# Single edits to an antibody Fv modelled against ArsD

The target was the arsenical resistance operon repressor ArsD from Listeria grayi: MREIICYCLQDDPESEELEIFRETKKAIETEAFKRIMEKTPEMQLYIKTDSPEAFRKNRLVAQKLVDEGEAAFPLVFLDGAIYRSGKFIEMKELAALLNIGISIQREEE

The starting design was an antibody Fv: VH: EVQLVESGGGVVQPGRSLRLSCAASGFYFFPSPMHWVRQAPGRGLEWVAVIYPFGLGIHYVDSVKGRFTISRDNSKNTLYLQMNSLRAEDTAVYFCASLAEDLESEEDYWGQGTLVTVSS VL: DIQMTQSPSSLSASVGDRVTITCRASQSIGSLLNWYQQKPGKAPNLLIFAASRLKSGVPSRFSGSGSGTEFTLTISSLQPEDFAAYYCLQWKSVPLTFGQGTRLEIK

Folding the sequences together gives this model.
């Protein structure tokens, strides 16, 4: 099961990358996607102002904030390990991570 | 405002090909499964094909398998249908659509359709 | 594949009448069904999603009910603008399938 978890210090309604992440999360959780997926990938976004407890409960996140401060964020986890620090995930990168382990083909199944 | 605009319809002889396009705007095309649905004159709606984003899947109604190819270009927000080996029974108005396919979302968008006539 | 059997294929009714249209699925689809209205020369418009959820902006005289294999669309008090074709769509599995349609004519 693929897990992508992002930690951001603040929401930014103008951020294209945040909007892409949210809309992709909404889409993969729909019945349309569940109908063709064996396991739905887990996507999660924590904004510190909304979910400060999530920042305290994850030891790696707490340590990054102490060690590097705001410069470490956005902080992106892939399958429980830090994938990226200081920069958010881009659309092409997100698409590739969601597609990993699936052959691209024109097929009815 | 959401817009889906089909193009590429026309009159062709059996055995020939046409390529339909659907330009999308006003909604998030990149994460959406996109569908083609057709309606023969005076008849009901028939689902034709779906393409999932991210390379996750393509499915067709049996009557078009091997003849039609659905594709998409997320950089252009455009959906395509390549129709080869056309038959008289493919005569229809072809709609592109983003369908309501969730228990919580009412987002459902259709183009106005493009007519394909397959006639000698 | 899931077949959708829609009935009646046509019906005539007067303004103010209560109208019921039925779809039956060849296997259980839970609540994964939509109802559409289509006027001549136009694209279909969603009325009801997820079997019973009324789309925003659709008049409250429209309602949907059912789950599993039997579904109904009801118009509680028919209005002149309700003259149209009506379709159900199952979206539980690919290929998606529509009912054959119901043409509603106003007497």
């Amino acid at each position: 099961m693929r897990e992508i978890i992002c930690y951001c210090l603040q929401d930014d309604p103008e951020s294209e990358e945040l909007e892409i992440f949210r809309e992709t999360k909404k889409a993969i959780e729909t019945e349309a996607f569940k109908r063709i997926m064996e396991k739905t990938p887990e996507m999660q976004l924590y904004i510190k102002t909304d979910s400060p407890e999530a920042f305290r409960k994850n030891r790696l996140v707490a340590q990054k904030l102490v060690d590097e401060g705001e410069a470490a964020f956005p902080l992106v986890f892939l399958d429980g390990a830090i994938y990226r620090s200081g920069k958010f995930i881009e659309m092409k990168e997100l698409a590739a991570l969601l597609n990993i382990g699936i052959s691209i083909q024109r097929e009815e199944e | 405002e959401v817009q889906l605009v089909e193009s590429g319809g026309g009159v062709v002889q059996p055995g020939r090909s046409l390529r339909l396009s659907c330009a999308a705007s006003g909604f998030y095309f990149f994460p959406s499964p996109m569908h083609w649905v057709r309606q023969a004159p005076g008849r009901g709606l028939e689902w034709v094909a779906v393409i999932y984003p991210f390379g996750l899947g393509i499915h067709y109604v049996d009557s078009v398998k091997g003849r039609f190819t659905i594709s998409r270009d997320n950089s252009k927000n455009t959906l395509y249908l390549q129709m080869n080996s056309l038959r008289a029974e493919d005569t229809a108005v072809y709609f592109c659509a983003s369908l309501a396919e969730d228990l919580e979302s009412e987002e459902d968008y259709w183009g106005q359709g493009t007519l394909v006539t397959v006639s000698s | 594949d899931i077949q959708m059997t829609q009935s009646p294929s046509s019906l005539s009714a007067s303004v103010g009448d209560r109208v019921t249209i039925t779809c039956r699925a060849s296997q259980s689809i839970g609540s994964l069904l939509n109802w559409y209205q289509q006027k001549p020369g136009k694209a279909p418009n969603l009325l009801i999603f997820a079997a019973s959820r009324l789309k925003s902006g659709v008049p409250s005289r429209f309602s949907g009910s059912g789950s599993g294999t039997e579904f109904t669309l009801t118009i509680s008090s028919l209005q002149p603008e309700d003259f149209a074709a009506y379709y159900c769509l199952q979206w539980k599995s690919v290929p998606l399938t529509f009912g054959q349609g119901t043409r509603l004519e106003i007497k």

The largely helical site combined acidic residues (Glu19, Glu23, Glu31), basic Arg35 and nonpolar side chains such as Ile20, Phe33, Ile36 and Met91. Numbering is sequential along each chain; residues labelled heavy or light belong to the antibody, and all others to ArsD.

All structures and outcomes below are predictions from a structural model, plausible but untested by experiment. Each design was compared with the reference, the best design up to that point.

## 1. Heavy Glu101Arg

Heavy Glu101, in CDR-H3, formed a salt bridge with Arg35, packed against Ala32 and hydrogen-bonded to it backbone to backbone. The Glu101Arg variant was predicted to bind far more weakly than the reference. No reliable pose emerged, probably because attraction to Arg35 had become repulsion.

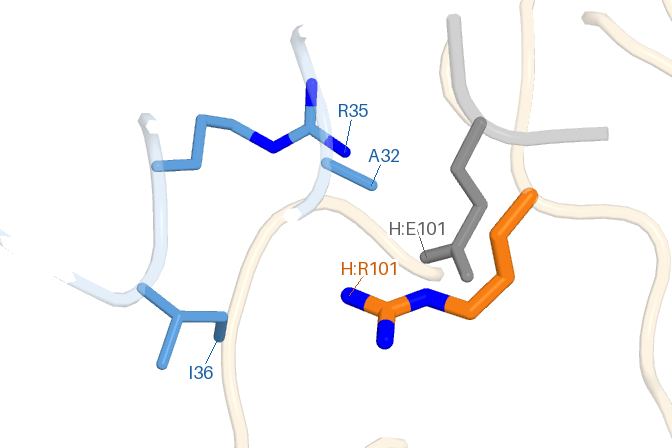
Heavy Glu101Arg near Ala32, Arg35 and Ile36, with the old side chain gray, the new one orange and target residues blue. Dashes in these pictures mark polar contacts in a single prediction; some don't hold up in repeat predictions, and the text doesn't count them.

## 2. Heavy Asp102Gly

Heavy Asp102, also in CDR-H3, rested against Thr30 and hydrogen-bonded to the Glu31 backbone. For Asp102Gly, predicted binding was much lower. The complex could not be modelled with confidence; glycine presumably gave up those contacts and loosened the loop.

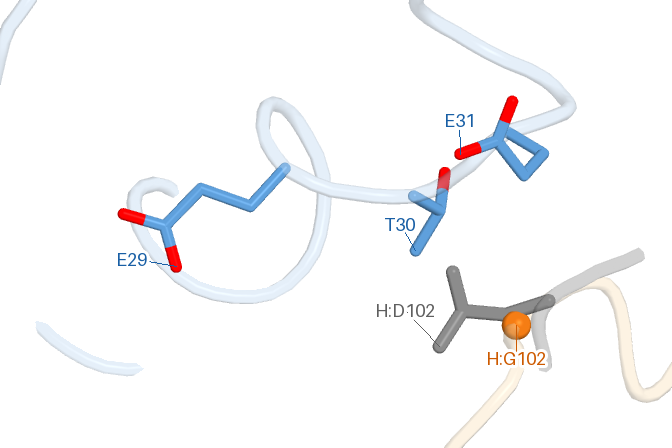
Heavy Asp102Gly near Glu29, Thr30 and Glu31.

## 3. Heavy Phe54Ser

Heavy Phe54, in CDR-H2, lay against Thr24 and Ala95. Modelling suggested that, upon Phe54Ser, the antibody lost much of its affinity. Its placement became uncertain, likely because a small polar serine could not fill the space between these helical residues.

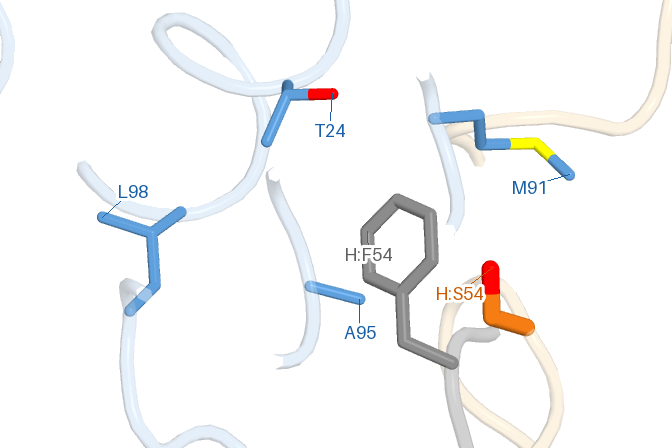
Heavy Phe54Ser near Thr24, Met91, Ala95 and Leu98.

## 4. Light Ser93Thr

Light Ser93, in CDR-L3, only grazed Arg35. The Ser93Thr variant was expected to bind more strongly and became the reference. Threonine remained just as marginal, while heavy Leu56 gained packing against Ile102. The local contacts did not explain the improvement.

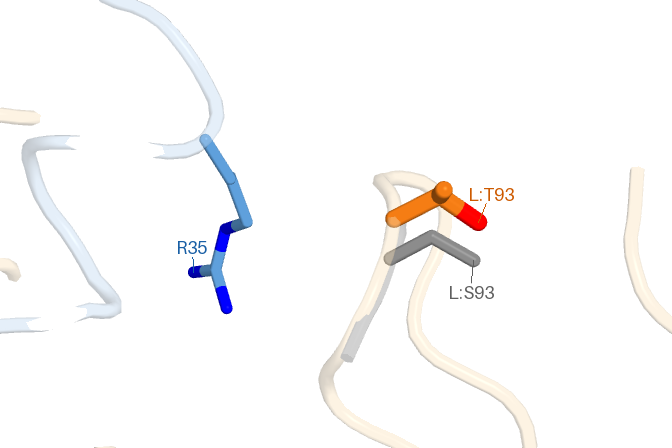
Light Ser93Thr near Arg35.

## 5. Heavy Phe30Tyr

Heavy Phe30, in CDR-H1, packed against Ile20, Glu23 and Met91. For Phe30Tyr, computed binding was lower. Tyrosine met the same residues, so the contacts offered no clear cause, although its hydroxyl may have been costly to bury in this mostly nonpolar patch.

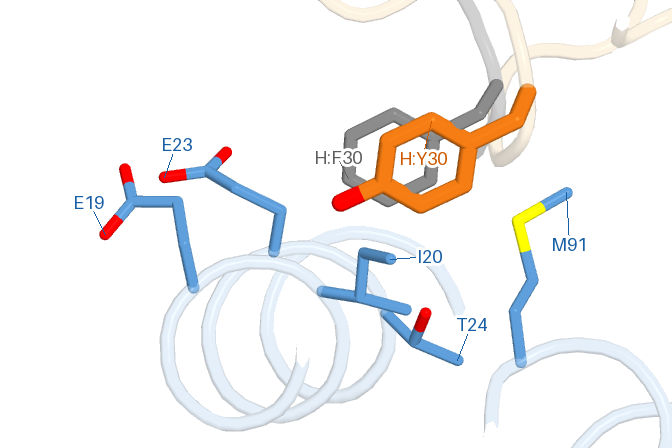
Heavy Phe30Tyr near Glu19, Ile20, Glu23, Thr24 and Met91.

## 6. Heavy Pro31Val

In the reference, heavy Pro31 of CDR-H1 touched Glu23 and Ala27. Modelling suggested that Pro31Val gained affinity, and the edit was carried forward. Valine additionally reached Thr24, heavy Leu56 packed against Leu98 and Asn99, and heavy Asp102 was no longer close to the like charge of Glu31. The branched side chain may have fitted the helix surface more snugly.

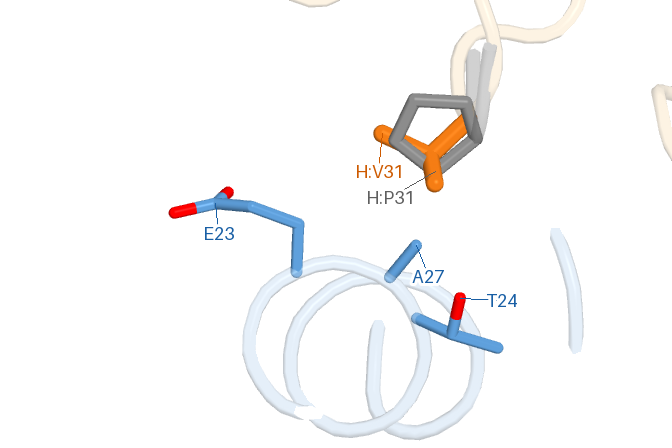
Heavy Pro31Val near Glu23, Thr24 and Ala27.

## 7. Light Trp91Phe

Light Trp91, in CDR-L3, leaned on Glu31 and hydrogen-bonded to Arg35 through its backbone. The Trp91Phe variant was predicted to bind more tightly and became the reference. Phenylalanine kept the hydrogen bond but left Glu31, which now packed against light Leu32 and formed a backbone-to-backbone hydrogen bond with heavy Glu101. The smaller ring perhaps let Glu31 settle closer, outweighing its renewed proximity to acidic heavy Asp102.

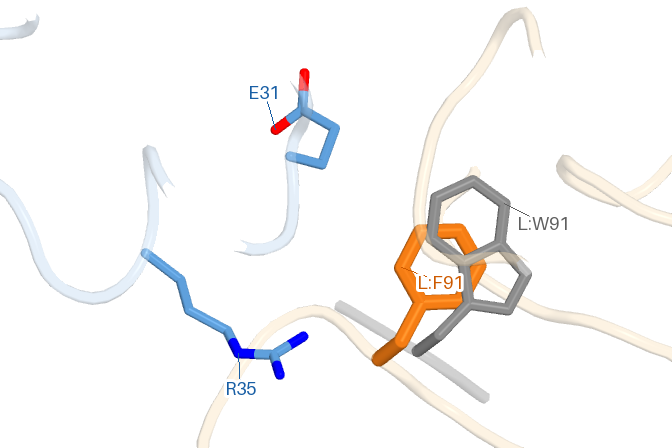
Light Trp91Phe near Glu31 and Arg35.

## 8. Heavy Pro33Met

Heavy Pro33, in CDR-H1, sat against Phe33 of the target. For Pro33Met, modelled binding was far lower. Methionine touched Ala32 as well as Phe33, but heavy Tyr52 lost its packing on Phe33, heavy Glu101 its backbone bond to Glu31, and light Val94 its contact with Arg35. The longer side chain probably crowded a close-fitting region.

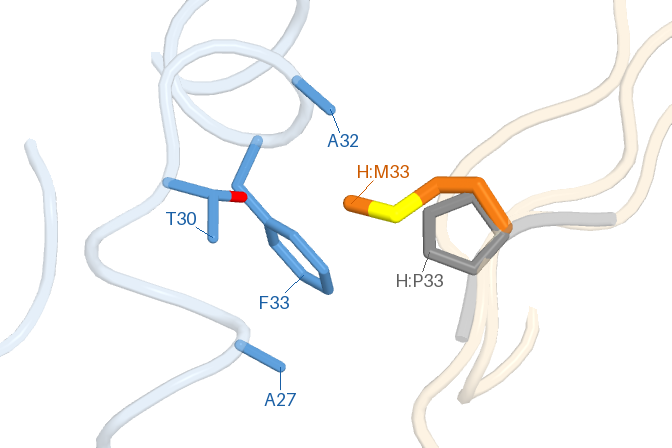
Heavy Pro33Met near Ala27, Thr30, Ala32 and Phe33.

## 9. Heavy Pro53Arg

Heavy Pro53, in CDR-H2, also packed against Phe33. Modelling suggested that, upon Pro53Arg, affinity fell sharply. No dependable pose was found. A long, charged side chain likely suited this nonpolar spot poorly, and the loop may also have needed proline's rigidity.

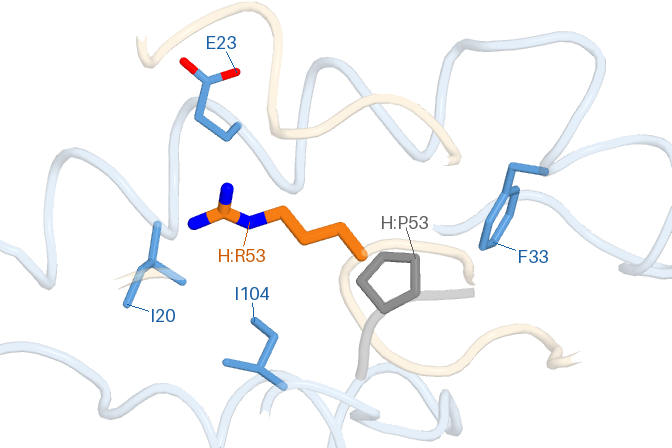
Heavy Pro53Arg near Ile20, Glu23, Phe33 and Ile104.

## 10. Light Leu32His

Light Leu32, in CDR-L1, lay against Glu31. The Leu32His variant was expected to bind on par with the reference and was not adopted. Histidine kept the packing and hydrogen-bonded to Glu31, but heavy Glu101 lost its backbone bond to that residue, so the changes may have cancelled.

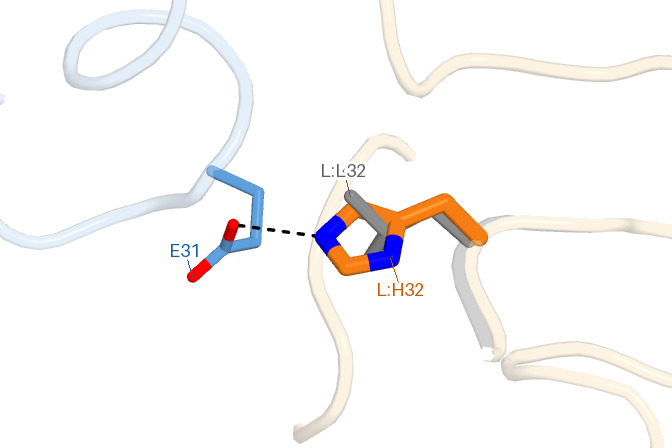
Light Leu32His near Glu31.

## 11. Light Leu96Arg

Light Leu96, in CDR-L3, made only glancing contact with Arg35. For Leu96Arg, predicted binding was much lower. The model could not settle on a pose, plausibly because a bulky positive group had been placed beside Arg35.

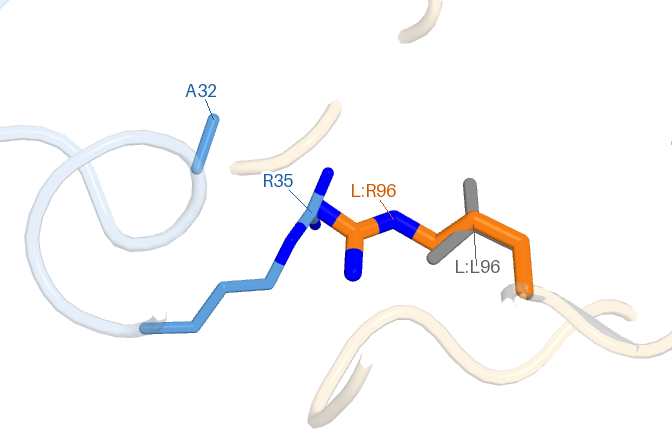
Light Leu96Arg, laid onto the earlier design's pose, near Ala32 and Arg35.

## 12. Light Lys92Arg

Light Lys92, in CDR-L3, scarcely reached Arg35. Modelling suggested that Lys92Arg retained its affinity, and the reference stood. Arginine was equally peripheral and carried the same charge, which probably explained the lack of effect.

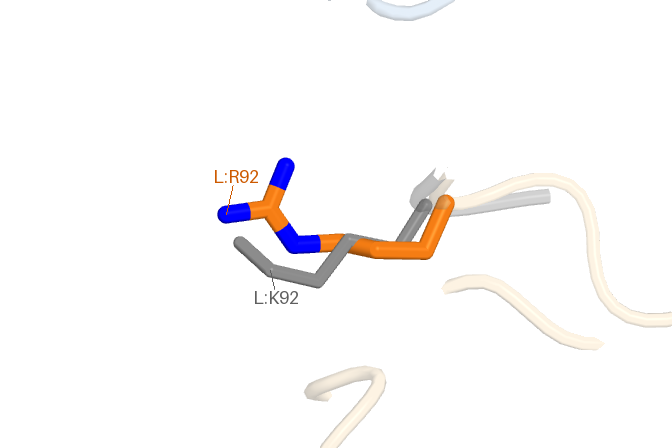
Light Lys92Arg, with no target residue close enough to be drawn.

## 13. Heavy Leu103Gly

Heavy Leu103, in CDR-H3, only brushed Glu31. The Leu103Gly variant was predicted to bind far more weakly. Glycine made no lasting target contact. Heavy Leu56 traded Ile102 for Met37 and heavy His59 met Ile36, while heavy Phe54 lost Met91 and heavy Glu101 lost its backbone bond to Glu31. These scattered shifts suggested that a more flexible CDR-H3 had unsettled the wider interface.

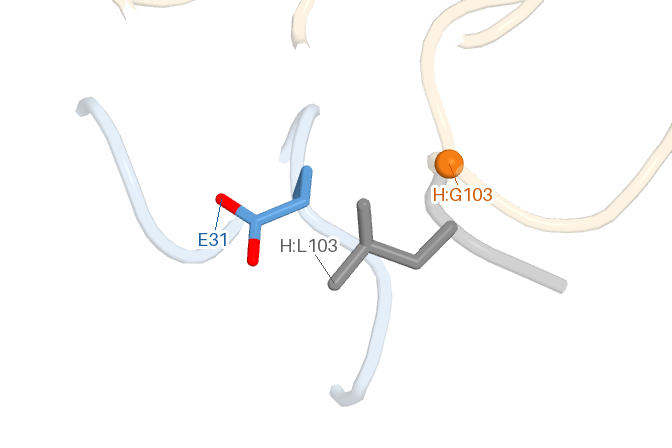
Heavy Leu103Gly near Glu31.

## 14. Heavy Glu101Gln

Heavy Glu101 now hydrogen-bonded to the backbones of Glu31 and Ala32, besides packing on Ala32 and pairing with Arg35. For Glu101Gln, computed binding was lower. Glutamine preserved the backbone bonds and packing, but the salt bridge became a hydrogen bond. Together with the larger predicted loss for arginine, this pointed to the value of the negative charge.

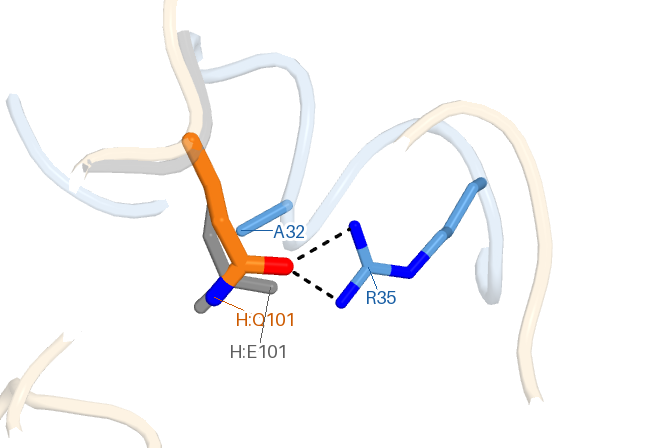
Heavy Glu101Gln near Ala32 and Arg35.

## 15. Heavy Leu103Arg

Heavy Leu103 still lay at the fringe of Glu31. Modelling suggested that, upon Leu103Arg, affinity held steady, and the reference was unchanged. Arginine formed a salt bridge with Glu31, perhaps too exposed to add much. Given the glycine result, this position seemed to need a side chain supporting the loop more than a particular target contact.

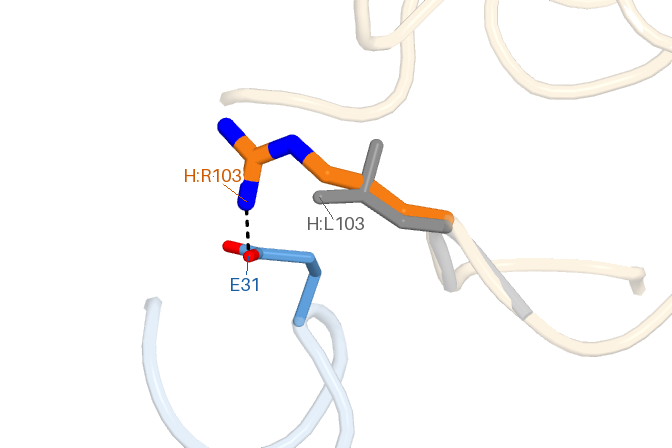
Heavy Leu103Arg near Glu31.

## The best design and what the site favored

The best design, from design 7, carried light Ser93Thr, heavy Pro31Val and light Trp91Phe and was predicted to bind far more strongly than the start, in a confidently modelled pose: VH: EVQLVESGGGVVQPGRSLRLSCAASGFYFFVSPMHWVRQAPGRGLEWVAVIYPFGLGIHYVDSVKGRFTISRDNSKNTLYLQMNSLRAEDTAVYFCASLAEDLESEEDYWGQGTLVTVSS VL: DIQMTQSPSSLSASVGDRVTITCRASQSIGSLLNWYQQKPGKAPNLLIFAASRLKSGVPSRFSGSGSGTEFTLTISSLQPEDFAAYYCLQFKTVPLTFGQGTRLEIK

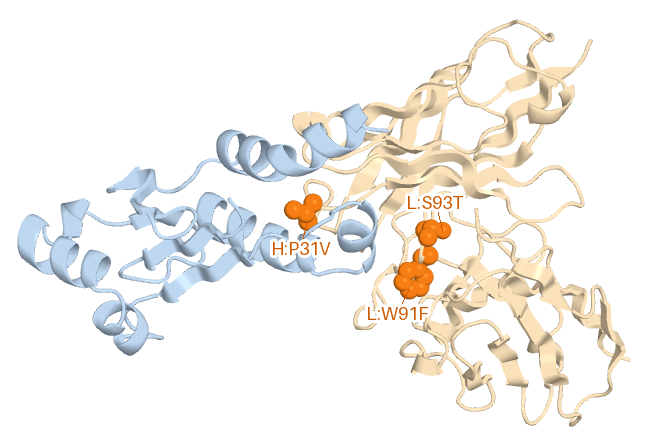
The final complex, with the target pale blue, the antibody pale orange and side chains differing from the start as orange spheres.

The predictions favored nonpolar heavy-chain packing on the helices: phenylalanine at 30 and 54, valine at 31, and compact prolines at 33 and 53 against the target's Phe33. Heavy Tyr28, Tyr52 and Leu56 also formed part of the interface but were never varied.

Along the target's stretch from Thr30 to Arg35, the model favored acidic heavy Glu101 opposite Arg35, heavy Asp102 bonded to the Glu31 backbone, and a substantial side chain at heavy 103. It preferred phenylalanine to tryptophan at light 91 and threonine to serine at light 93, while new polar contacts to the Glu31 side chain brought no net gain. The predictions argued against new positive charge near Arg35, glycine at heavy 102 or 103, long side chains beside Phe33, and polar replacements for the heavy-chain phenylalanines.